Q: What surface does this nanobody cover on its target, a bacterial restriction system protein with an Mrr-like N-terminal domain?

The target sequence is: MAVPNFQEFFWPLLELASDGQEHTLTEAAEVVARRFGLTEAERNEPLPSGKQTRFWNRLSWARTYLQKAQLLASAGRARFRITERGRKVLEEHPPALDVSYLLE

The starting nanobody is: QVQLVESGGGLVQPGGSLRLSCAASGSISSMNITGWYRQAPGEQRESVASMLLGIKAFYADSVKGRFTISRDNAKNTVALQMNSLKPEDTAVYYCHAEKGPNDEKLSYWGQGTQVTVSS

The two are predicted to dock like this:
């Protein structure tokens, strides 16, 4: 599988937000795609519906899980910012930030 | 096609309690996220309580310790127990569920139920 599982995007998203500023998911997509060395084919692979890419879908889900777990806060549609809880997770630097971590 | 229908809203005095219930026409156990949002007049809709994978509950700071979310897979319902209600809790409350993440996100909303906290 070329595009990483959505939970692989948790840490990169949290790191992107570490400056405390608002970020868009479009901005995050550029940063994350570069970090994982995604090819144009991988970035543009569509979901079966054809309405969005697999990469965008998984990145969007990663942002959603982090928001529900209160590591990120919404700042409008597709915009987000780190929370104090998110900063503490960055400081703790767990061996893995994955779904299991979010569930405790 | 999943439909969500809320019940249990109403008028209550400060300090009172209400229990909201959300009935699903499809399997609630297949949802990655289930939860409750609220929207007061002139405000943006905000998350109140959520369950991730039916396992871990998360709450807005303003309701923590007063509200409890639960999911009953056998009854196919999601509930919100609201205790120690305040006028600031007055809003339309919406049941919400999401299914994904490996395919296109499927998001479902109820029609909303009014909660009014007033003396």
């Amino acid at each position: 599988m070329a595009v990483p599982n959505f939970q692989e995007f948790f840490w990169p998203l949290l790191e992107l937000a570490s400056d405390g500023q608002e970020h868009t998911l479009t901005e995050a997509a550029e940063v994350v795609a570069r970090r994982f060395g995604l090819t144009e084919a991988e970035r543009n692979e569509p979901l079966p519906s054809g309405k969005q890419t697999r990469f965008w879908n998984r990145l969007s889900w990663a942002r959603t899980y982090l928001q529900k777990a209160q590591l990120l806060a919404s700042a409008g549609r597709a915009r987000f910012r780190i929370t104090e809880r998110g900063r503490k997770v960055l400081e703790e630097h767990p061996p893995a930030l994955d779904v299991s971590y979010l569930l405790e | 096609q999943v439909q969500l229908v809320e019940s249990g809203g109403g008028l209550v005095q400060p300090g009172g309690s209400l229990r909201l219930s959300c009935a699903a026409s499809g399997s609630i156990s297949s949802m990655n996220i289930t939860g409750w949002y609220r929207q007061a007049p002139g405000e943006q809709r905000e998350s109140v309580a959520s369950m991730l994978l039916g396992i871990k509950a998360f709450y807005a700071d303003s309701v923590k310790g007063r509200f409890t979310i639960s999911r009953d897979n056998a009854k196919n319902t999601v509930a919100l127990q609201m205790n120690s209600l305040k006028p600031e809790d007055t809003a339309v409350y919406y049941c919400h569920a999401e299914k994904g993440p490996n395919d296109e996100k499927l998001s479902y909303w109820g029609q909303g139920t009014q909660v009014t906290v007033s003396s």

A: It covers a largely helical face, including the target's Trp61, Tyr65, Lys68 and Leu103. All structures and outcomes here are computed, not measured. Numbering is sequential along each chain, with no antibody scheme. Each design is compared with the baseline, the best one so far.

Q: Does G100P confer improved recognition of the target?

A: No, predicted recognition worsens greatly. The binder's Gly100, in CDR3, grazes the target's Trp61, and with proline the complex cannot be modelled reliably. Proline restricts the backbone, perhaps denying the loop a shape it needs.

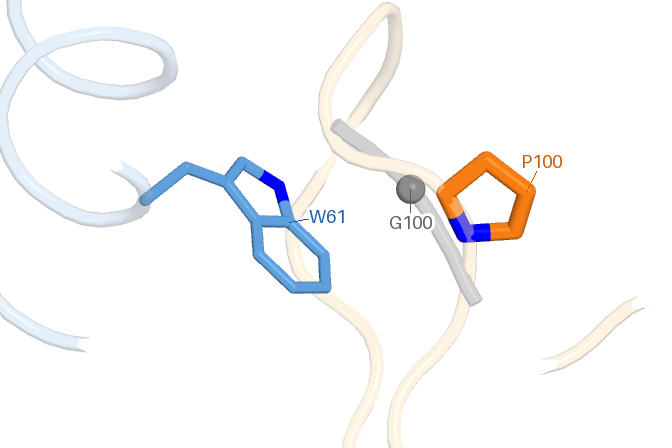
G100P beside the target's Trp61, with the old side chain gray, the new one orange and target residues blue. Each close-up shows one of several predicted models, with close polar atoms joined by dashes; the text follows the consensus of the predictions, so the two can differ.

Q: Would you expect N32R to loosen the binder's hold?

A: Yes, the predicted hold loosens. Asn32 in CDR1 hydrogen-bonds to the target's Tyr65, which arginine only brushes. The binder's Pro101 also loses a backbone hydrogen bond to the target's Asn57. A long side chain may fit poorly here.

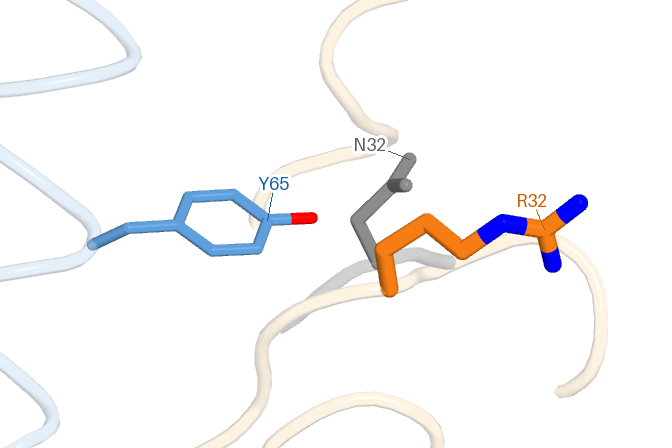
N32R with the target's Tyr65.

Q: Is the Y59F variant a stronger binder than the baseline, or a weaker one?

A: Neither; it is predicted to bind about equally. This CDR2 residue hydrogen-bonds to the target's Gln70 through its backbone, which phenylalanine does too, so the hydroxyl seems dispensable.

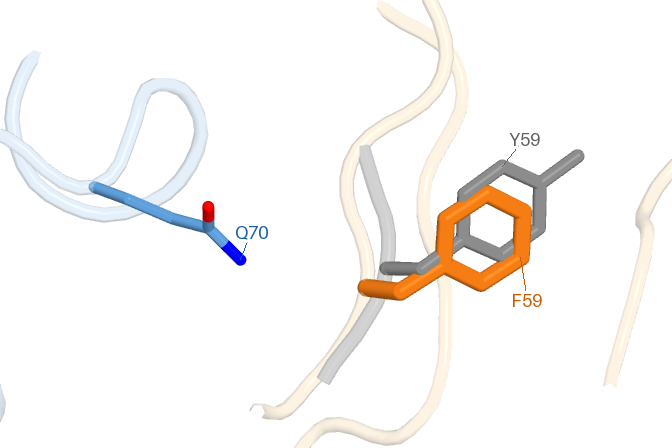
Y59F with the target's Gln70.

Q: Does L53V strengthen how the binder holds on?

A: No, predicted binding gets weaker. Leu53 in CDR2 lightly touches the target's Tyr65, Val99 and Leu103. Valine settles against Leu103 alone, while the binder's Ile55 loses its contact there, which may outweigh the gain.

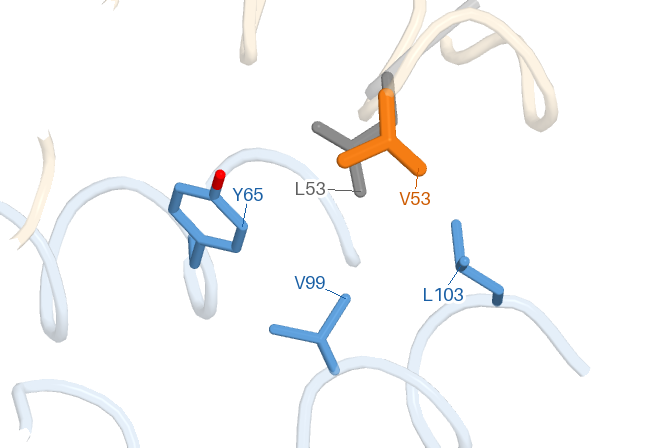
L53V with the target's Tyr65, Val99 and Leu103.

Q: Does I55W improve recognition?

A: No, computed recognition is far worse. Ile55 in CDR2 rests against the target's Leu103, a good match of aliphatic side chains. Tryptophan leaves the binder's placement uncertain, possibly because its rings are too bulky.

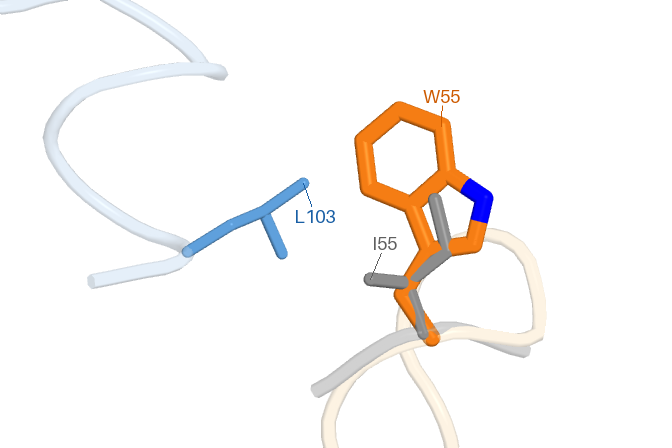
I55W with the target's Leu103.

Q: Would you expect L53W to loosen the hold?

A: Yes, the predicted hold loosens sharply. Leucine's light contacts with the target's Tyr65, Val99 and Leu103 might suggest spare room, yet tryptophan yields no dependable arrangement. With smaller valine also worse, leucine's size and shape appear to suit this spot.

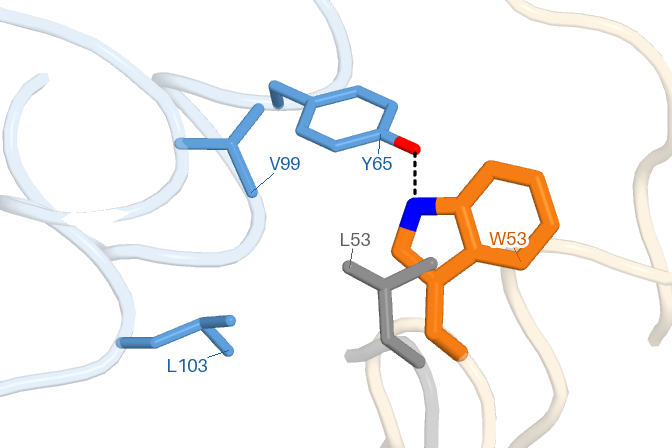
L53W with the target's Tyr65, Val99 and Leu103.

Q: Which better describes the E98L variant, a stronger binder or a weaker one?

A: A stronger one, by prediction. Glu98 in CDR3 skims the target's Trp61 and Thr64, whereas leucine lies against Trp61. A nonpolar side chain probably suits that aromatic face better than a charged one. The binder's Ser50 and Lys105 also gain hydrogen bonds to the target's Lys68 and Ser60, respectively, although its Lys56 leaves the target's Glu104. E98L joins the baseline.

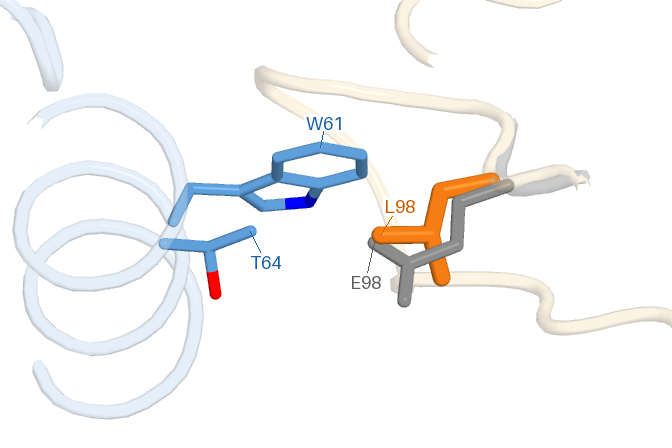
E98L with the target's Trp61 and Thr64.

Q: Does S50A strengthen binding?

A: No, predicted binding stays roughly where it is. Alanine at this CDR2 position gives up serine's hydrogen bond to the target's Lys68 and hardly reaches it. That bond apparently contributes little, and serine stays.

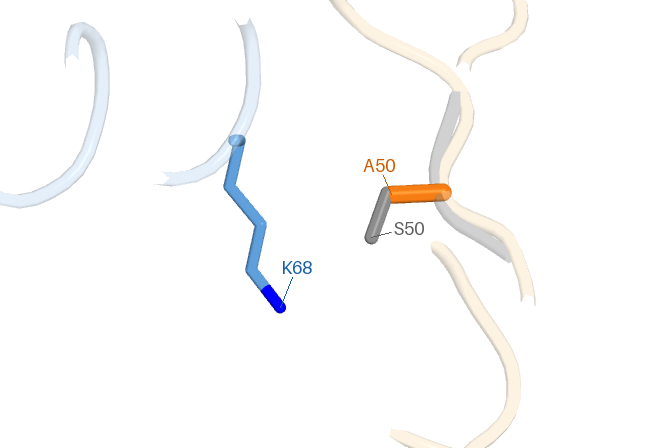
S50A with the target's Lys68.

Q: Does L52W confer improved recognition?

A: No, predicted recognition falls steeply. Leu52 in CDR2 nestles against the target's Tyr65 and Leu103, and with tryptophan no trustworthy complex emerges. The space may be too tight for it.

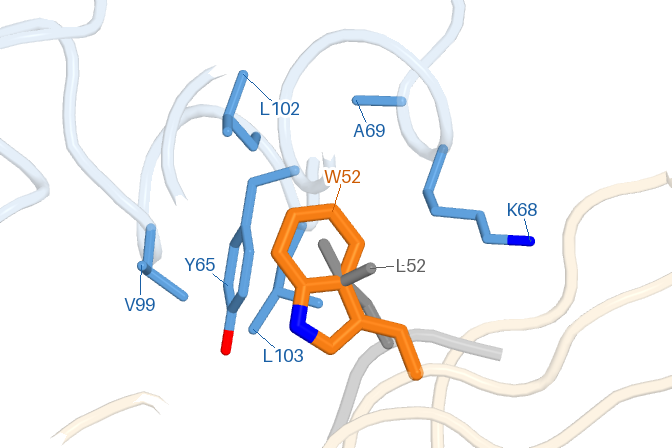
L52W with the target's Tyr65, Lys68, Leu103 and their neighbours.

Q: Would L52Y loosen the hold?

A: Yes, the modelled hold is much looser. Tyrosine also leaves the binding position unresolved, suggesting that even a single flat ring is a poor replacement for leucine against the target's Tyr65 and Leu103.

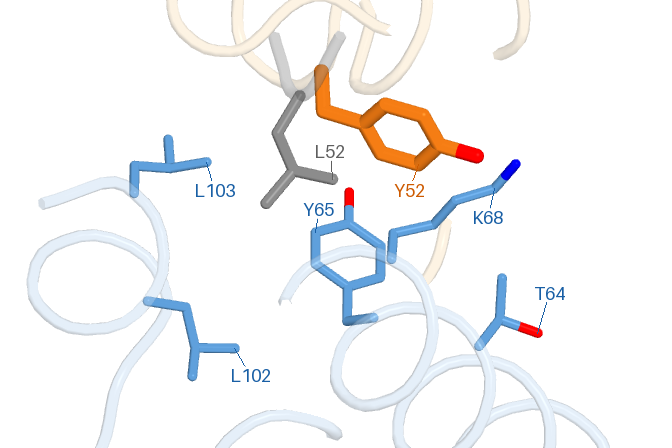
L52Y with the target's Thr64, Tyr65, Lys68, Leu102 and Leu103.

Q: Is the L52N variant stronger or weaker than the baseline?

A: It is predicted to be far weaker, again without a reliable complex. Asparagine is close to leucine in size, so bulk cannot explain every result here. Its polar amide probably suits the target's nonpolar Tyr65 and Leu103 surface badly.

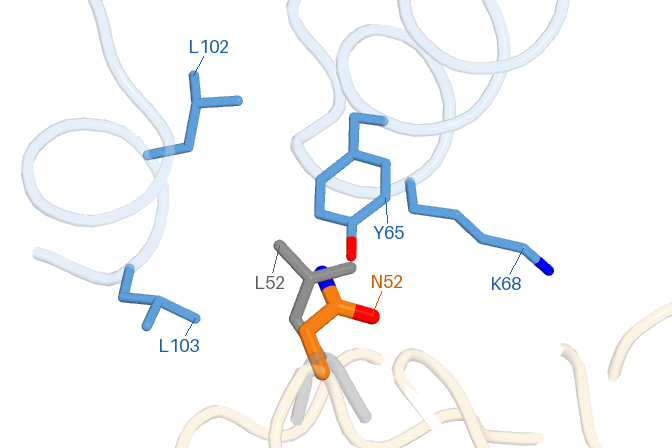
L52N with the target's Tyr65, Lys68, Leu102 and Leu103.

Q: Does N32M strengthen the binder's grip?

A: No, predicted binding gets much weaker. In this baseline, Asn32 leans on the target's Trp61 and hydrogen-bonds to Tyr65. Methionine keeps only a faint touch on Tyr65. Together with arginine, this suggests a preference for a short polar side chain.

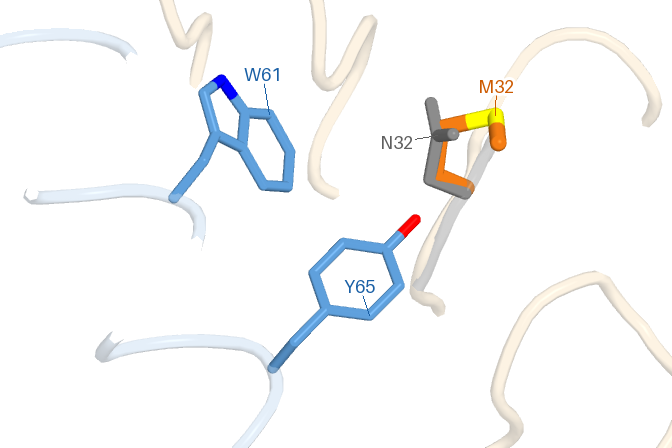
N32M with the target's Trp61 and Tyr65.

Q: Does N102T improve recognition?

A: No; predicted recognition is about the same. Asn102 in CDR3 grazes the target's Arg54 and Asn57, while threonine forms backbone hydrogen bonds to Asn57 and Trp61. Elsewhere, the binder's Leu53 and Phe58 gain contacts, but its Asn32 loses those with the target's Trp61 and Tyr65. Gains and losses may cancel, and the baseline keeps asparagine.

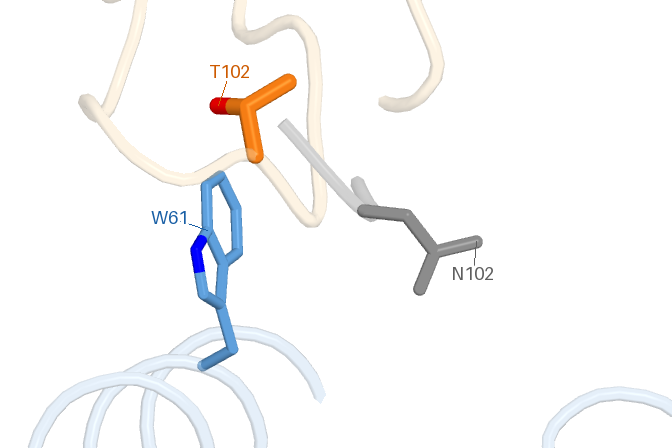
N102T with the target's Trp61, the old binder overlaid on the new pose.

Q: Would you expect I33T to loosen the hold?

A: Yes, the predicted hold loosens greatly. Ile33 in CDR1 lies against the target's Tyr65 and Lys68, and threonine retains only Lys68. The binder's Phe58 also slips off the target's Gln70. The smaller, more polar residue probably covers Tyr65 too poorly.

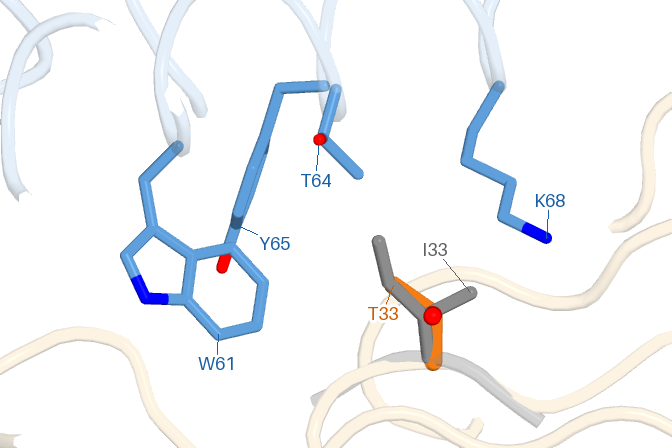
I33T with the target's Trp61, Thr64, Tyr65 and Lys68.

Q: Which better describes the I33D variant, stronger or weaker?

A: Far weaker, by prediction. Aspartate forms a salt bridge with the target's Lys68 but, like threonine, loses Tyr65. The binder's Phe58 and Tyr59 also let go of the target's Gln70. A charge pair apparently cannot replace isoleucine's nonpolar contact.

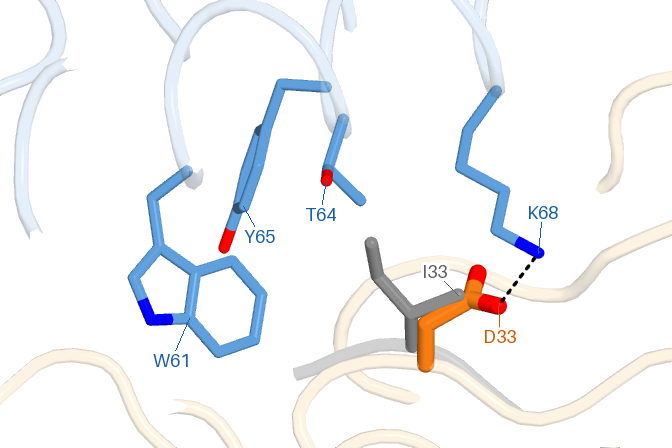
I33D with the target's Trp61, Thr64, Tyr65 and Lys68.

Q: Does L52I strengthen binding?

A: Yes, it strengthens predicted binding. Isoleucine keeps leucine's contacts with the target's Tyr65 and Leu103, so local contacts do not explain the gain. Its different branching may adjust how the binder sits. In CDR3, Gly100 gains a backbone hydrogen bond to the target's Trp61, and Asn102 reaches the target's Asn5 and Phe6. The binder's Asn32 loses its hydrogen bond to Tyr65, so that bond seems not to be essential. L52I joins E98L in the baseline.

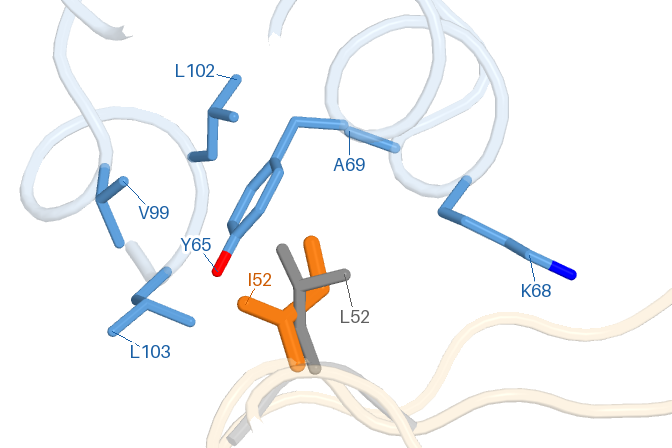
L52I with the target's Tyr65, Lys68, Leu103 and their neighbours.

Q: On this baseline, does G100P confer improved recognition?

A: No, predicted recognition again worsens greatly. Proline loses glycine's backbone hydrogen bond to the target's Trp61, and the binder's Asn102 comes away from the target's Asn5, Phe6 and Arg58. Since proline also does badly before that bond appears, its backbone constraint is the likelier common cause.

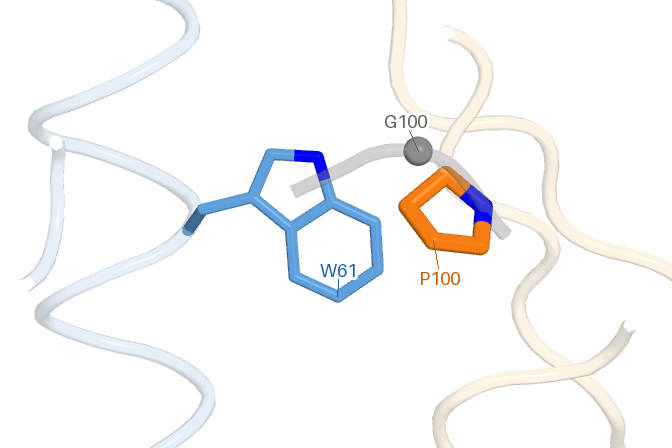
G100P with the target's Trp61.

Q: Would you expect P101N to loosen the hold?

A: No, it tightens the predicted hold. Pro101 in CDR3 sits against the target's Phe6 and Trp61. Asparagine keeps Phe6, adds contact and a hydrogen bond with Tyr65, and bonds through its backbone to Asn57 and Trp61, though the binder's Gly100 loses its own bond to Trp61. A freer backbone and a polar side chain probably let the loop fit better. P101N is carried forward.

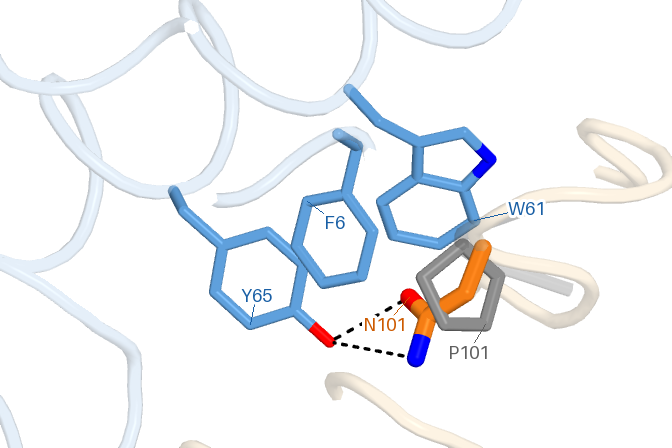
P101N with the target's Phe6, Trp61 and Tyr65.

Q: Which design is best overall?

A: The one combining E98L, L52I and P101N. It has a confidently modelled interface and is predicted to bind far better than the starting nanobody.

Its sequence is: QVQLVESGGGLVQPGGSLRLSCAASGSISSMNITGWYRQAPGEQRESVASMILGIKAFYADSVKGRFTISRDNAKNTVALQMNSLKPEDTAVYYCHALKGNNDEKLSYWGQGTQVTVSS

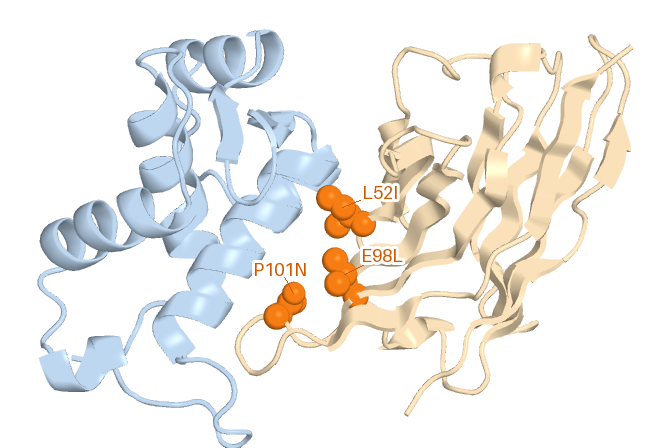
The final complex, with the target pale blue, the binder pale orange and side chains that differ from the start as orange spheres.

Q: What does this target want from a binder?

A: The predictions favor aliphatic side chains of moderate size against its nonpolar surface. The binder's Ile52 meets the target's Tyr65 and Leu103, Ile55 adds to the Leu103 contact, and Leu98 covers Trp61. Ile33 spans the target's Trp61, Tyr65 and Lys68, and leucine is the best residue tried at binder position 53.

Short polar residues are favored at binder positions 32 and 101, with glycine preferred to proline at 100. In the final model, the binder's Asn102 also hydrogen-bonds to the target's Phe6, Asn57 and Arg58, and its Asp103 pairs with Arg54. Its Tyr37, Phe58 and Tyr59 hold the patch from the target's Lys68 to Gln70. The hydroxyls of the binder's Ser50 and Tyr59 appear optional.

The predictions disfavor the aromatic residues tried at binder positions 52, 53 and 55, polar replacements at 33 and 52, long side chains at 32, and proline at 100 or 101. They favor keeping nonpolar coverage of the target's Tyr65 over trading it for a salt bridge to Lys68.